Researcher: The target is a transposase, possibly a single domain of it: MKTYWYVSLNNKYPLPMKGQHKRVVMSVQMKAKYSIVEMIREATPVEIDYCKLVYCGYGYWKDEHTQENISKYI

The starting nanobody, numbered sequentially rather than by an antibody scheme, is: QLQLVESGGGLVQAGGSMRLSCAASGTLDIFLMGWHRQAPGKQRELVAKIAARTTYYDDSVKGRFTISRDNTKNTVYLQMNSLKVEDTAVYYCAAVVLGDYIKTYWGQGTQVTVSS

Computed backbone of the complex, before any changes:
């Protein structure tokens, strides 16, 4: 199943929409500022602003484009 | 569970070249590898990183430094050319692993000293 991939540049705040993300991969490092977010739908403008989301692509985790875009931020 | 072993640091004259190597040991699938540096009294800063094929360089090293990766050896290299006194720092290898969490593993650091 293809999904929507984001990087959250603010690891402190939960996502505002429960049940709309499939996976959140958070940094365990102190002062880490990012997480990887897999969503079942595109994030809304409110979610993007609140969670500091950067869109990284639609598809699978192993797609080169998705991994390339995510790698820019972590 | 993942160990990084750095090599290649030392003393070099300004304008010279040096190559750093970092070998990762362990069974983890590494998402990206990179090099950071920390000069005395300064915060650690990213120098370069490499994922599968995409590289990133800090503006201060673009055109002078080249990062490369040998996936068959889980080894990352930093070729440093046209070295400046400003490049003097401890250089740390980093590897990012994605599992339940994003986790960064660090090497011990290797000193690079550029003398005029």

How does it sit?

Modeller: All structures and effects here are computed by comparing predicted interfaces, not measured. In CDR1, Phe31 rests against target Trp61, Gln67, Ile70, Ser71 and Ile74. In CDR2, Lys49 hydrogen-bonds to the target backbone at Ser71, Lys72 and Ile74, Arg53 forms a salt bridge with target Glu64, and Thr54 hydrogen-bonds to target Glu68. In CDR3, Ile102 nestles between target segments Val25–Ser27 and Tyr34–Ile36, pairing its backbone with that of target Met26 and Val28.

Researcher: With that as the reference, what do F31A, K49Y and L98N do?

Modeller: Predicted binding is far weaker. Alanine removes Phe31's ring, tyrosine replaces Lys49's backbone-binding amine, and Asn98 puts a polar group where leucine meets target Ile36 and Trp61. Any could matter, but with no reliable pose, these explanations are inferences.

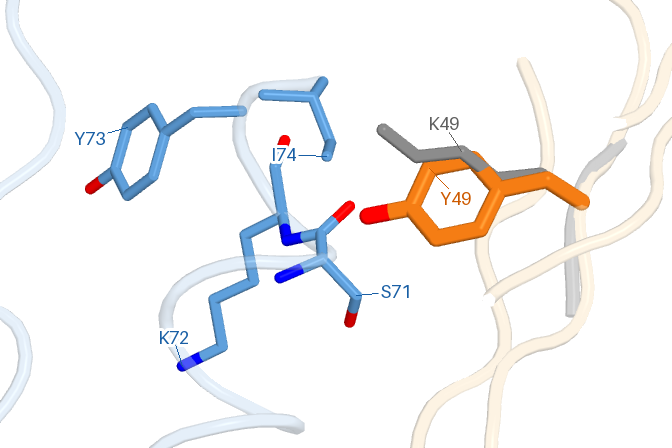
K49Y overlaid on the reference pose near target Ser71–Ile74, with the old side chain gray, the new orange and the target blue. Only one of the repeated predictions is pictured each time, with dashes for its possible hydrogen bonds; the description keeps to bonds found in a majority of the models.

Researcher: And K49Q, L98A and K103W?

Modeller: This variant is predicted to bind worse. Its placement is uncertain, but glutamine lacks the charge that may suit the target's helix end, alanine shrinks a hydrophobic contact, and tryptophan adds bulk beside target Val28.

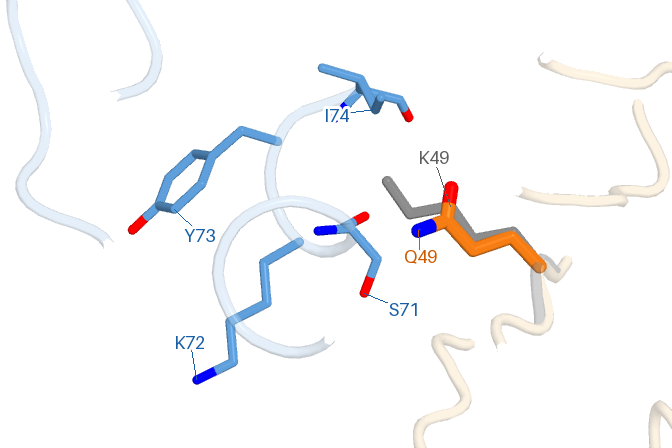
K49Q overlaid on the reference pose near target Ser71–Ile74.

Researcher: What about A51G, R53G and Y101D?

Modeller: The predicted effect is negative, with no dependable pose. Binder Ala51 only grazes the target, so likelier costs are losing Arg53's salt bridge and Tyr101's packing against target Met26 and Val28.

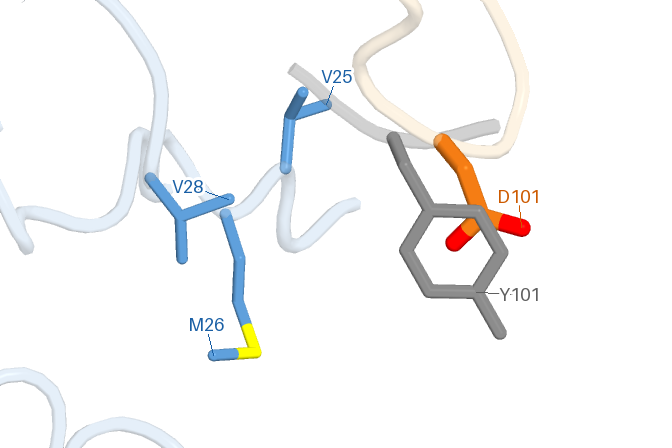
Y101D with target Val25, Met26 and Val28.

Researcher: F31L, R53S and T104L?

Modeller: These swaps are predicted to impair binding. The new contacts are unclear, but Leu31 may cover less surface than phenylalanine, and Ser53 cannot form a salt bridge with target Glu64.

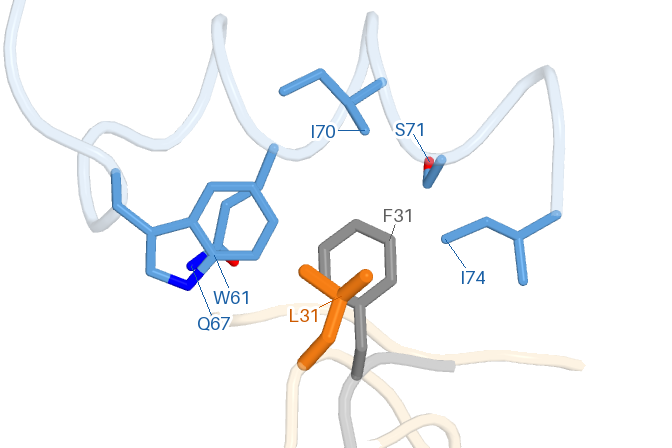
F31L with target Trp61, Gln67 and Ile70.

Researcher: How do L98W, G99R and T104Y fare?

Modeller: Predicted binding is about the same, so the reference stays. Trp98 keeps leucine's partners and adds target Trp5 and Ile70, while Arg99 finds no steady partner. Tyr104 trades a backbone hydrogen bond to target Gln29 for contact with target Met30. Binder Asp29 gains a salt bridge to target Lys62, but Ile102 leaves target Tyr34 and Ser35. Gains and losses may cancel.

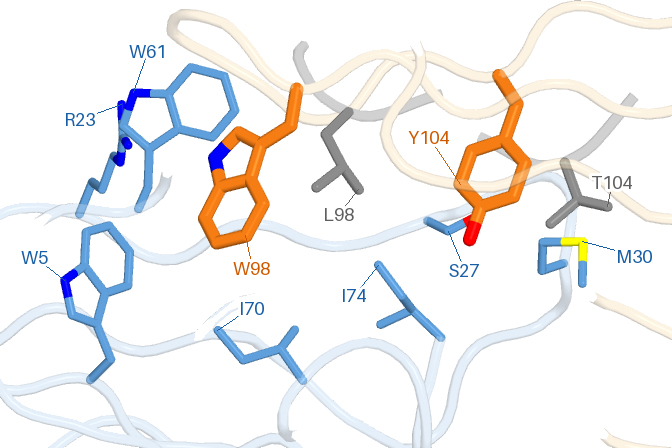
L98W and T104Y with target Trp5, Met30, Trp61 and Ile70.

Researcher: R53A, Y101G and T104L?

Modeller: That is a poorer predicted binder, without a settled pose. Again the binder gives up Arg53's charge and Tyr101's ring, and glycine may also loosen CDR3.

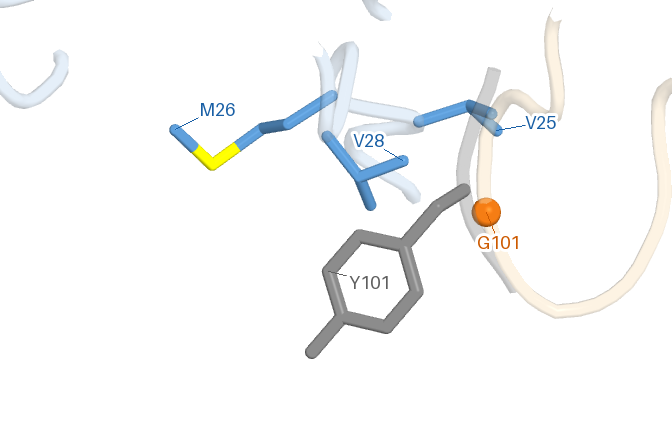
Y101G overlaid on the reference pose near target Met26 and Val28.

Researcher: What of D29P, I102L and K103E?

Modeller: Predicted binding is weaker, and the pose unresolved. Binder Asp29 has no steady contact to lose, though proline could reshape CDR1. Leucine's different branching may fit Ile102's site less well, and Glu103 reverses a charge beside target Val28.

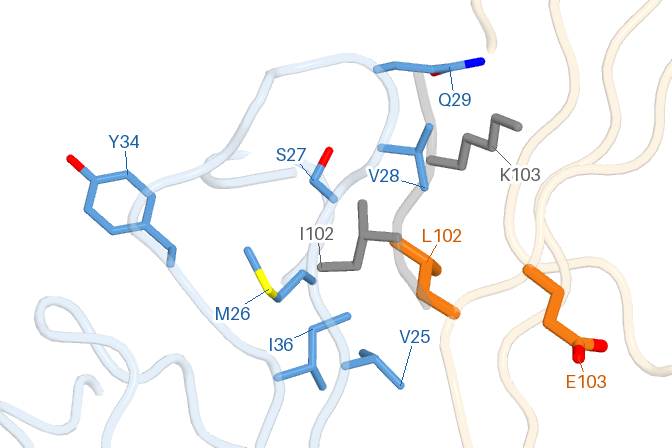
I102L and K103E with target Val25–Gln29, Tyr34 and Ile36.

Researcher: F31W, L32Y and I102M?

Modeller: The predicted effect is roughly neutral, leaving the reference in place. Trp31 loses target Ile74, Tyr32 only brushes target Ser71 and Ile74 where leucine packs, and Met102 keeps just part of isoleucine's contacts. Binder Lys49 also loses hydrogen bonds. New CDR1 contacts may compensate: Asp29 forms a salt bridge with target Arg23, and Ile30's backbone bonds to target Trp61.

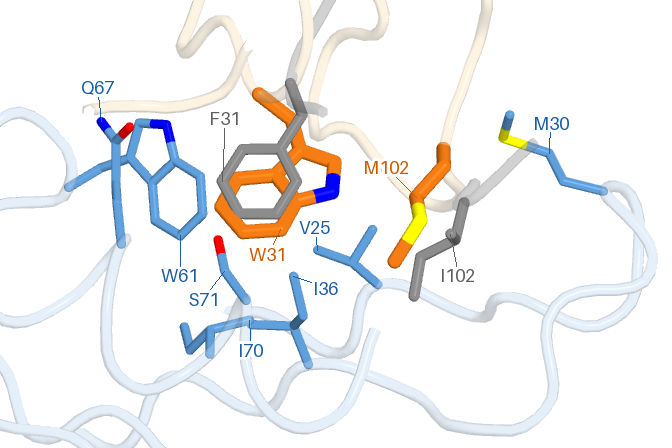
I102M and F31W with target Val25, Ile36, Trp61 and Ile70.

Researcher: And D100E, Y101T and T104V?

Modeller: The variant is predicted to bind worse and cannot be placed reliably. Binder Asp100 makes little contact, and Thr104 bonds through its backbone, which valine retains. Losing Tyr101's ring is a plausible but unisolated cause.

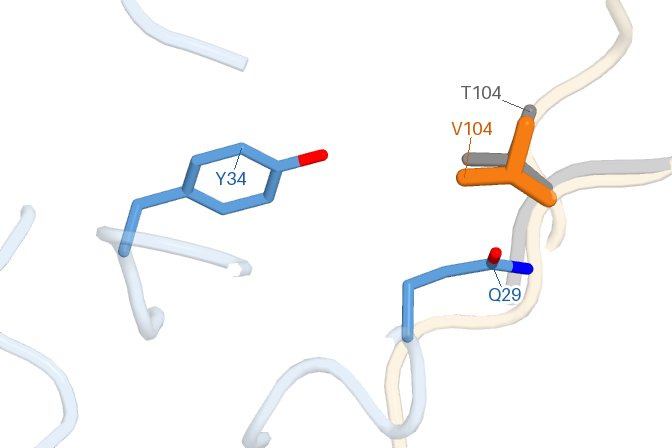
T104V overlaid on the reference pose near target Gln29 and Tyr34.

Researcher: L32I, K49N and R53G?

Modeller: Together they are predicted to impair binding. No clear pose emerges, but Asn49 is probably too short to reach the target backbone, Gly53 forfeits the salt bridge, and Ile32 changes the shape facing target Ser71.

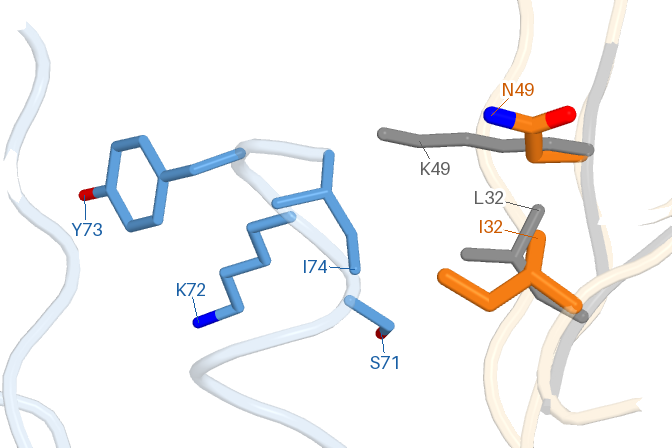
K49N and L32I overlaid on the reference pose near target Ser71–Ile74.

Researcher: How about F31H, I102F and K103M?

Modeller: Predicted binding is weaker, with the arrangement in doubt. His31 may be too polar for the patch around target Trp61, Phe102 may crowd isoleucine's site, and Met103 drops a positive charge.

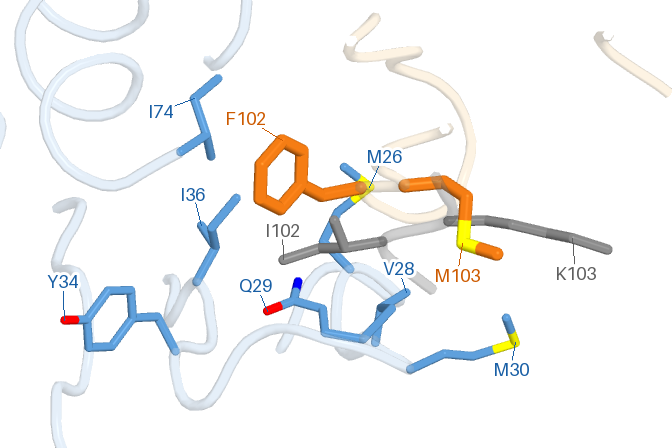
I102F and K103M with target Met26, Val28, Tyr34 and Ile36.

Researcher: L98I, Y101S and T104Q?

Modeller: This variant is predicted to bind better and becomes the reference. Ile98 meets target Ile36 and Trp61, as leucine does. Ser101 keeps target Val28 but loses Met26, Gln104 exchanges the bond to target Gln29 for packing against Met30, and binder Thr54 slips away from target Glu68. The contacts do not explain the gain, though isoleucine's shape may fit better.

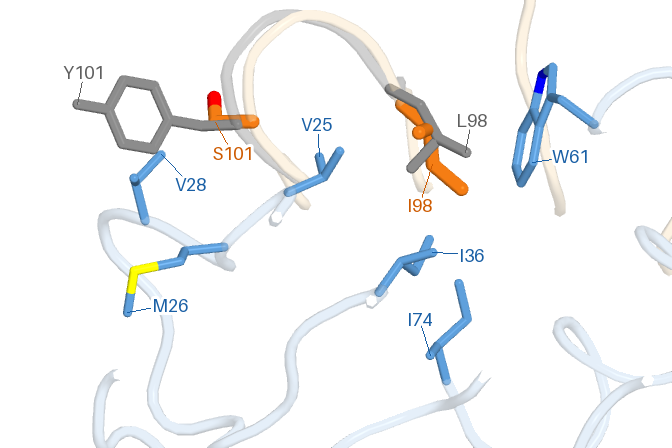
L98I and Y101S with target Met26, Val28, Ile36 and Trp61.

Researcher: From there, T54S, S101Y and Q104T?

Modeller: Predicted binding is stronger again, making this the reference, with Ile98 carried forward. Where Thr54 only skims target Glu68, Ser54 hydrogen-bonds to it through both backbone and side chain. The other swaps restore starting residues: Tyr101 lies against target Val28, and Thr104 regains target Gln29. Binder Ile102 adds a backbone bond to target Ser27 while losing contact with Ser35. The added hydrogen bonds may help, but no swap earns sole credit.

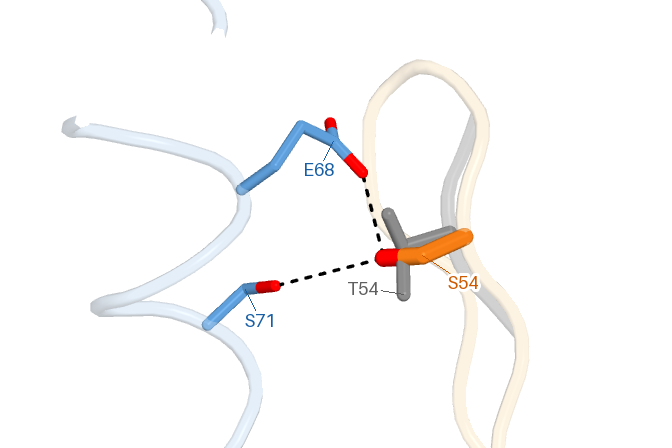
T54S with target Glu68 and Ser71.

Researcher: F31M, L32G and S54G?

Modeller: That is a far poorer predicted binder, lacking a trustworthy pose. Flexible methionine replaces the ring against target Trp61, while the glycines remove side chains contacting target Ser71 and Glu68 and may slacken both loops.

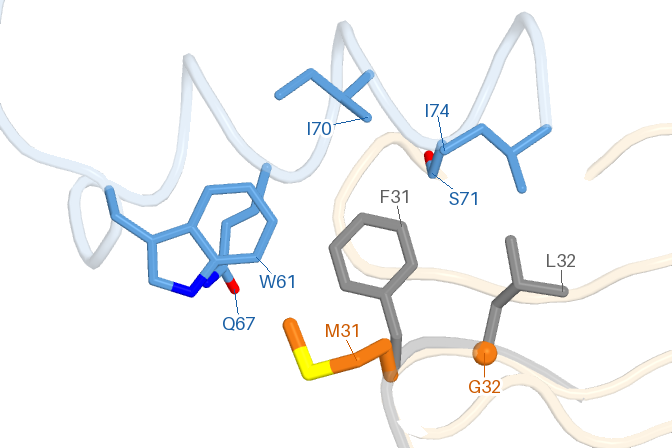
F31M and L32G overlaid on the reference pose near target Trp61, Ile70 and Ser71.

Researcher: What do K49I, D100W and I102N give?

Modeller: The predicted effect is strongly negative, and the new contacts are unknown. Ile49's side chain cannot donate lysine's hydrogen bonds, Trp100 adds bulk at a marginal contact, and polar Asn102 probably suits its largely hydrophobic site poorly.

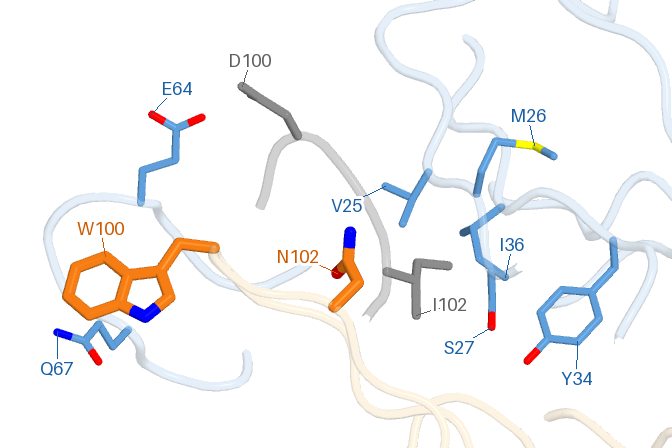
I102N and D100W with target Val25, Met26, Tyr34 and Ile36.

Researcher: Y101F, I102W and T104Y?

Modeller: The variant is predicted to bind much worse, with no firm placement. Phe101 loses only a hydroxyl, and Tyr104 appears in an earlier neutral variant, so suspicion falls on Trp102 overfilling isoleucine's site.

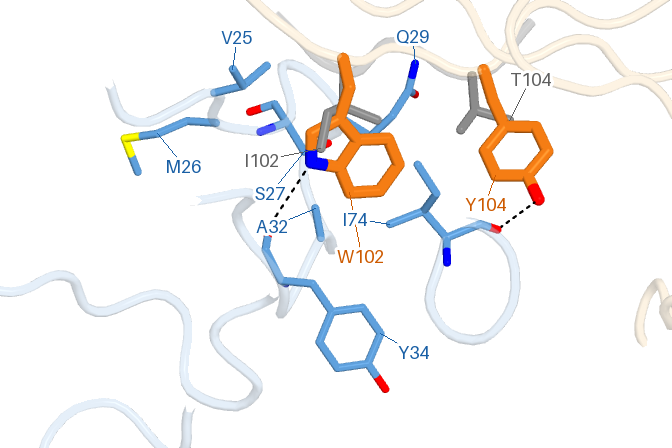
I102W and T104Y with target Met26, Gln29, Tyr34 and Ile74.

Researcher: S54T, Y101G and K103E?

Modeller: Predicted binding is far weaker. Thr54 keeps serine's bonds to target Glu68, but Gly101 and Glu103 now scarcely reach target Val28, and Ile102 loses its bond to target Ser27. That suggests the cost lies in CDR3.

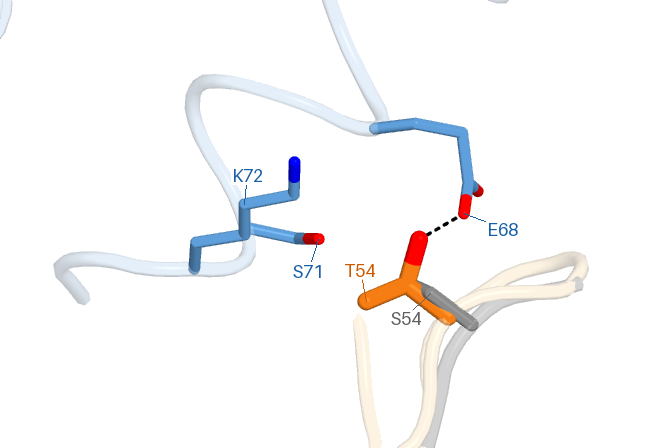
S54T with target Glu68, Ser71 and Lys72.

Researcher: Which design is best overall?

Modeller: The reference carrying L98I and T54S, its only differences from the start. It is predicted to bind far better than the starting design, with a moderately confident interface. Its sequence is: QLQLVESGGGLVQAGGSMRLSCAASGTLDIFLMGWHRQAPGKQRELVAKIAARSTYYDDSVKGRFTISRDNTKNTVYLQMNSLKVEDTAVYYCAAVVIGDYIKTYWGQGTQVTVSS

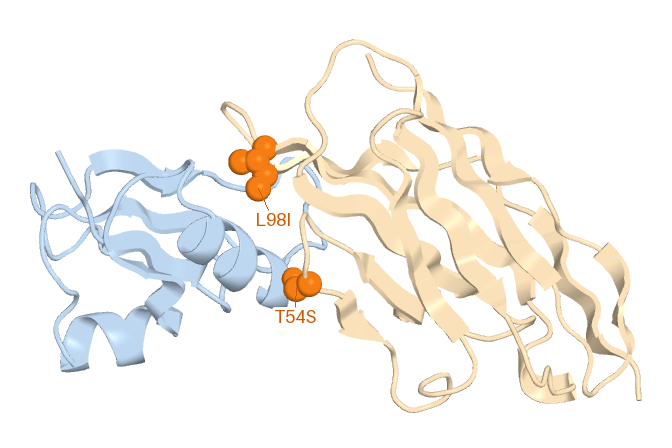
The final complex, with the target pale blue, the binder pale orange, and the L98I and T54S side chains as orange spheres.

Researcher: What does this target want from a binder?

Modeller: Since the swaps come in groups, each preference is an inference. Along the target's helix, the predictions favor a hydrophobic aromatic at binder position 31, Leu32 beside it, and Lys49 reaching the backbone at the helix end. They favor positive Arg53 opposite target Glu64 and a small hydroxyl residue, Ser54, at target Glu68.

In CDR3, they favor hydrophobic Ile98 against target Ile36 and Trp61, and aliphatic Ile102 with its backbone paired to the target's. Tyr101 and Lys103 cover target Val28, while Thr104's backbone bonds to target Gln29. The predictions argue against aromatic or polar residues at binder position 102, removing the charges at 49 and 53, acidic residues at 101 or 103, and trimming contact side chains to glycine or alanine.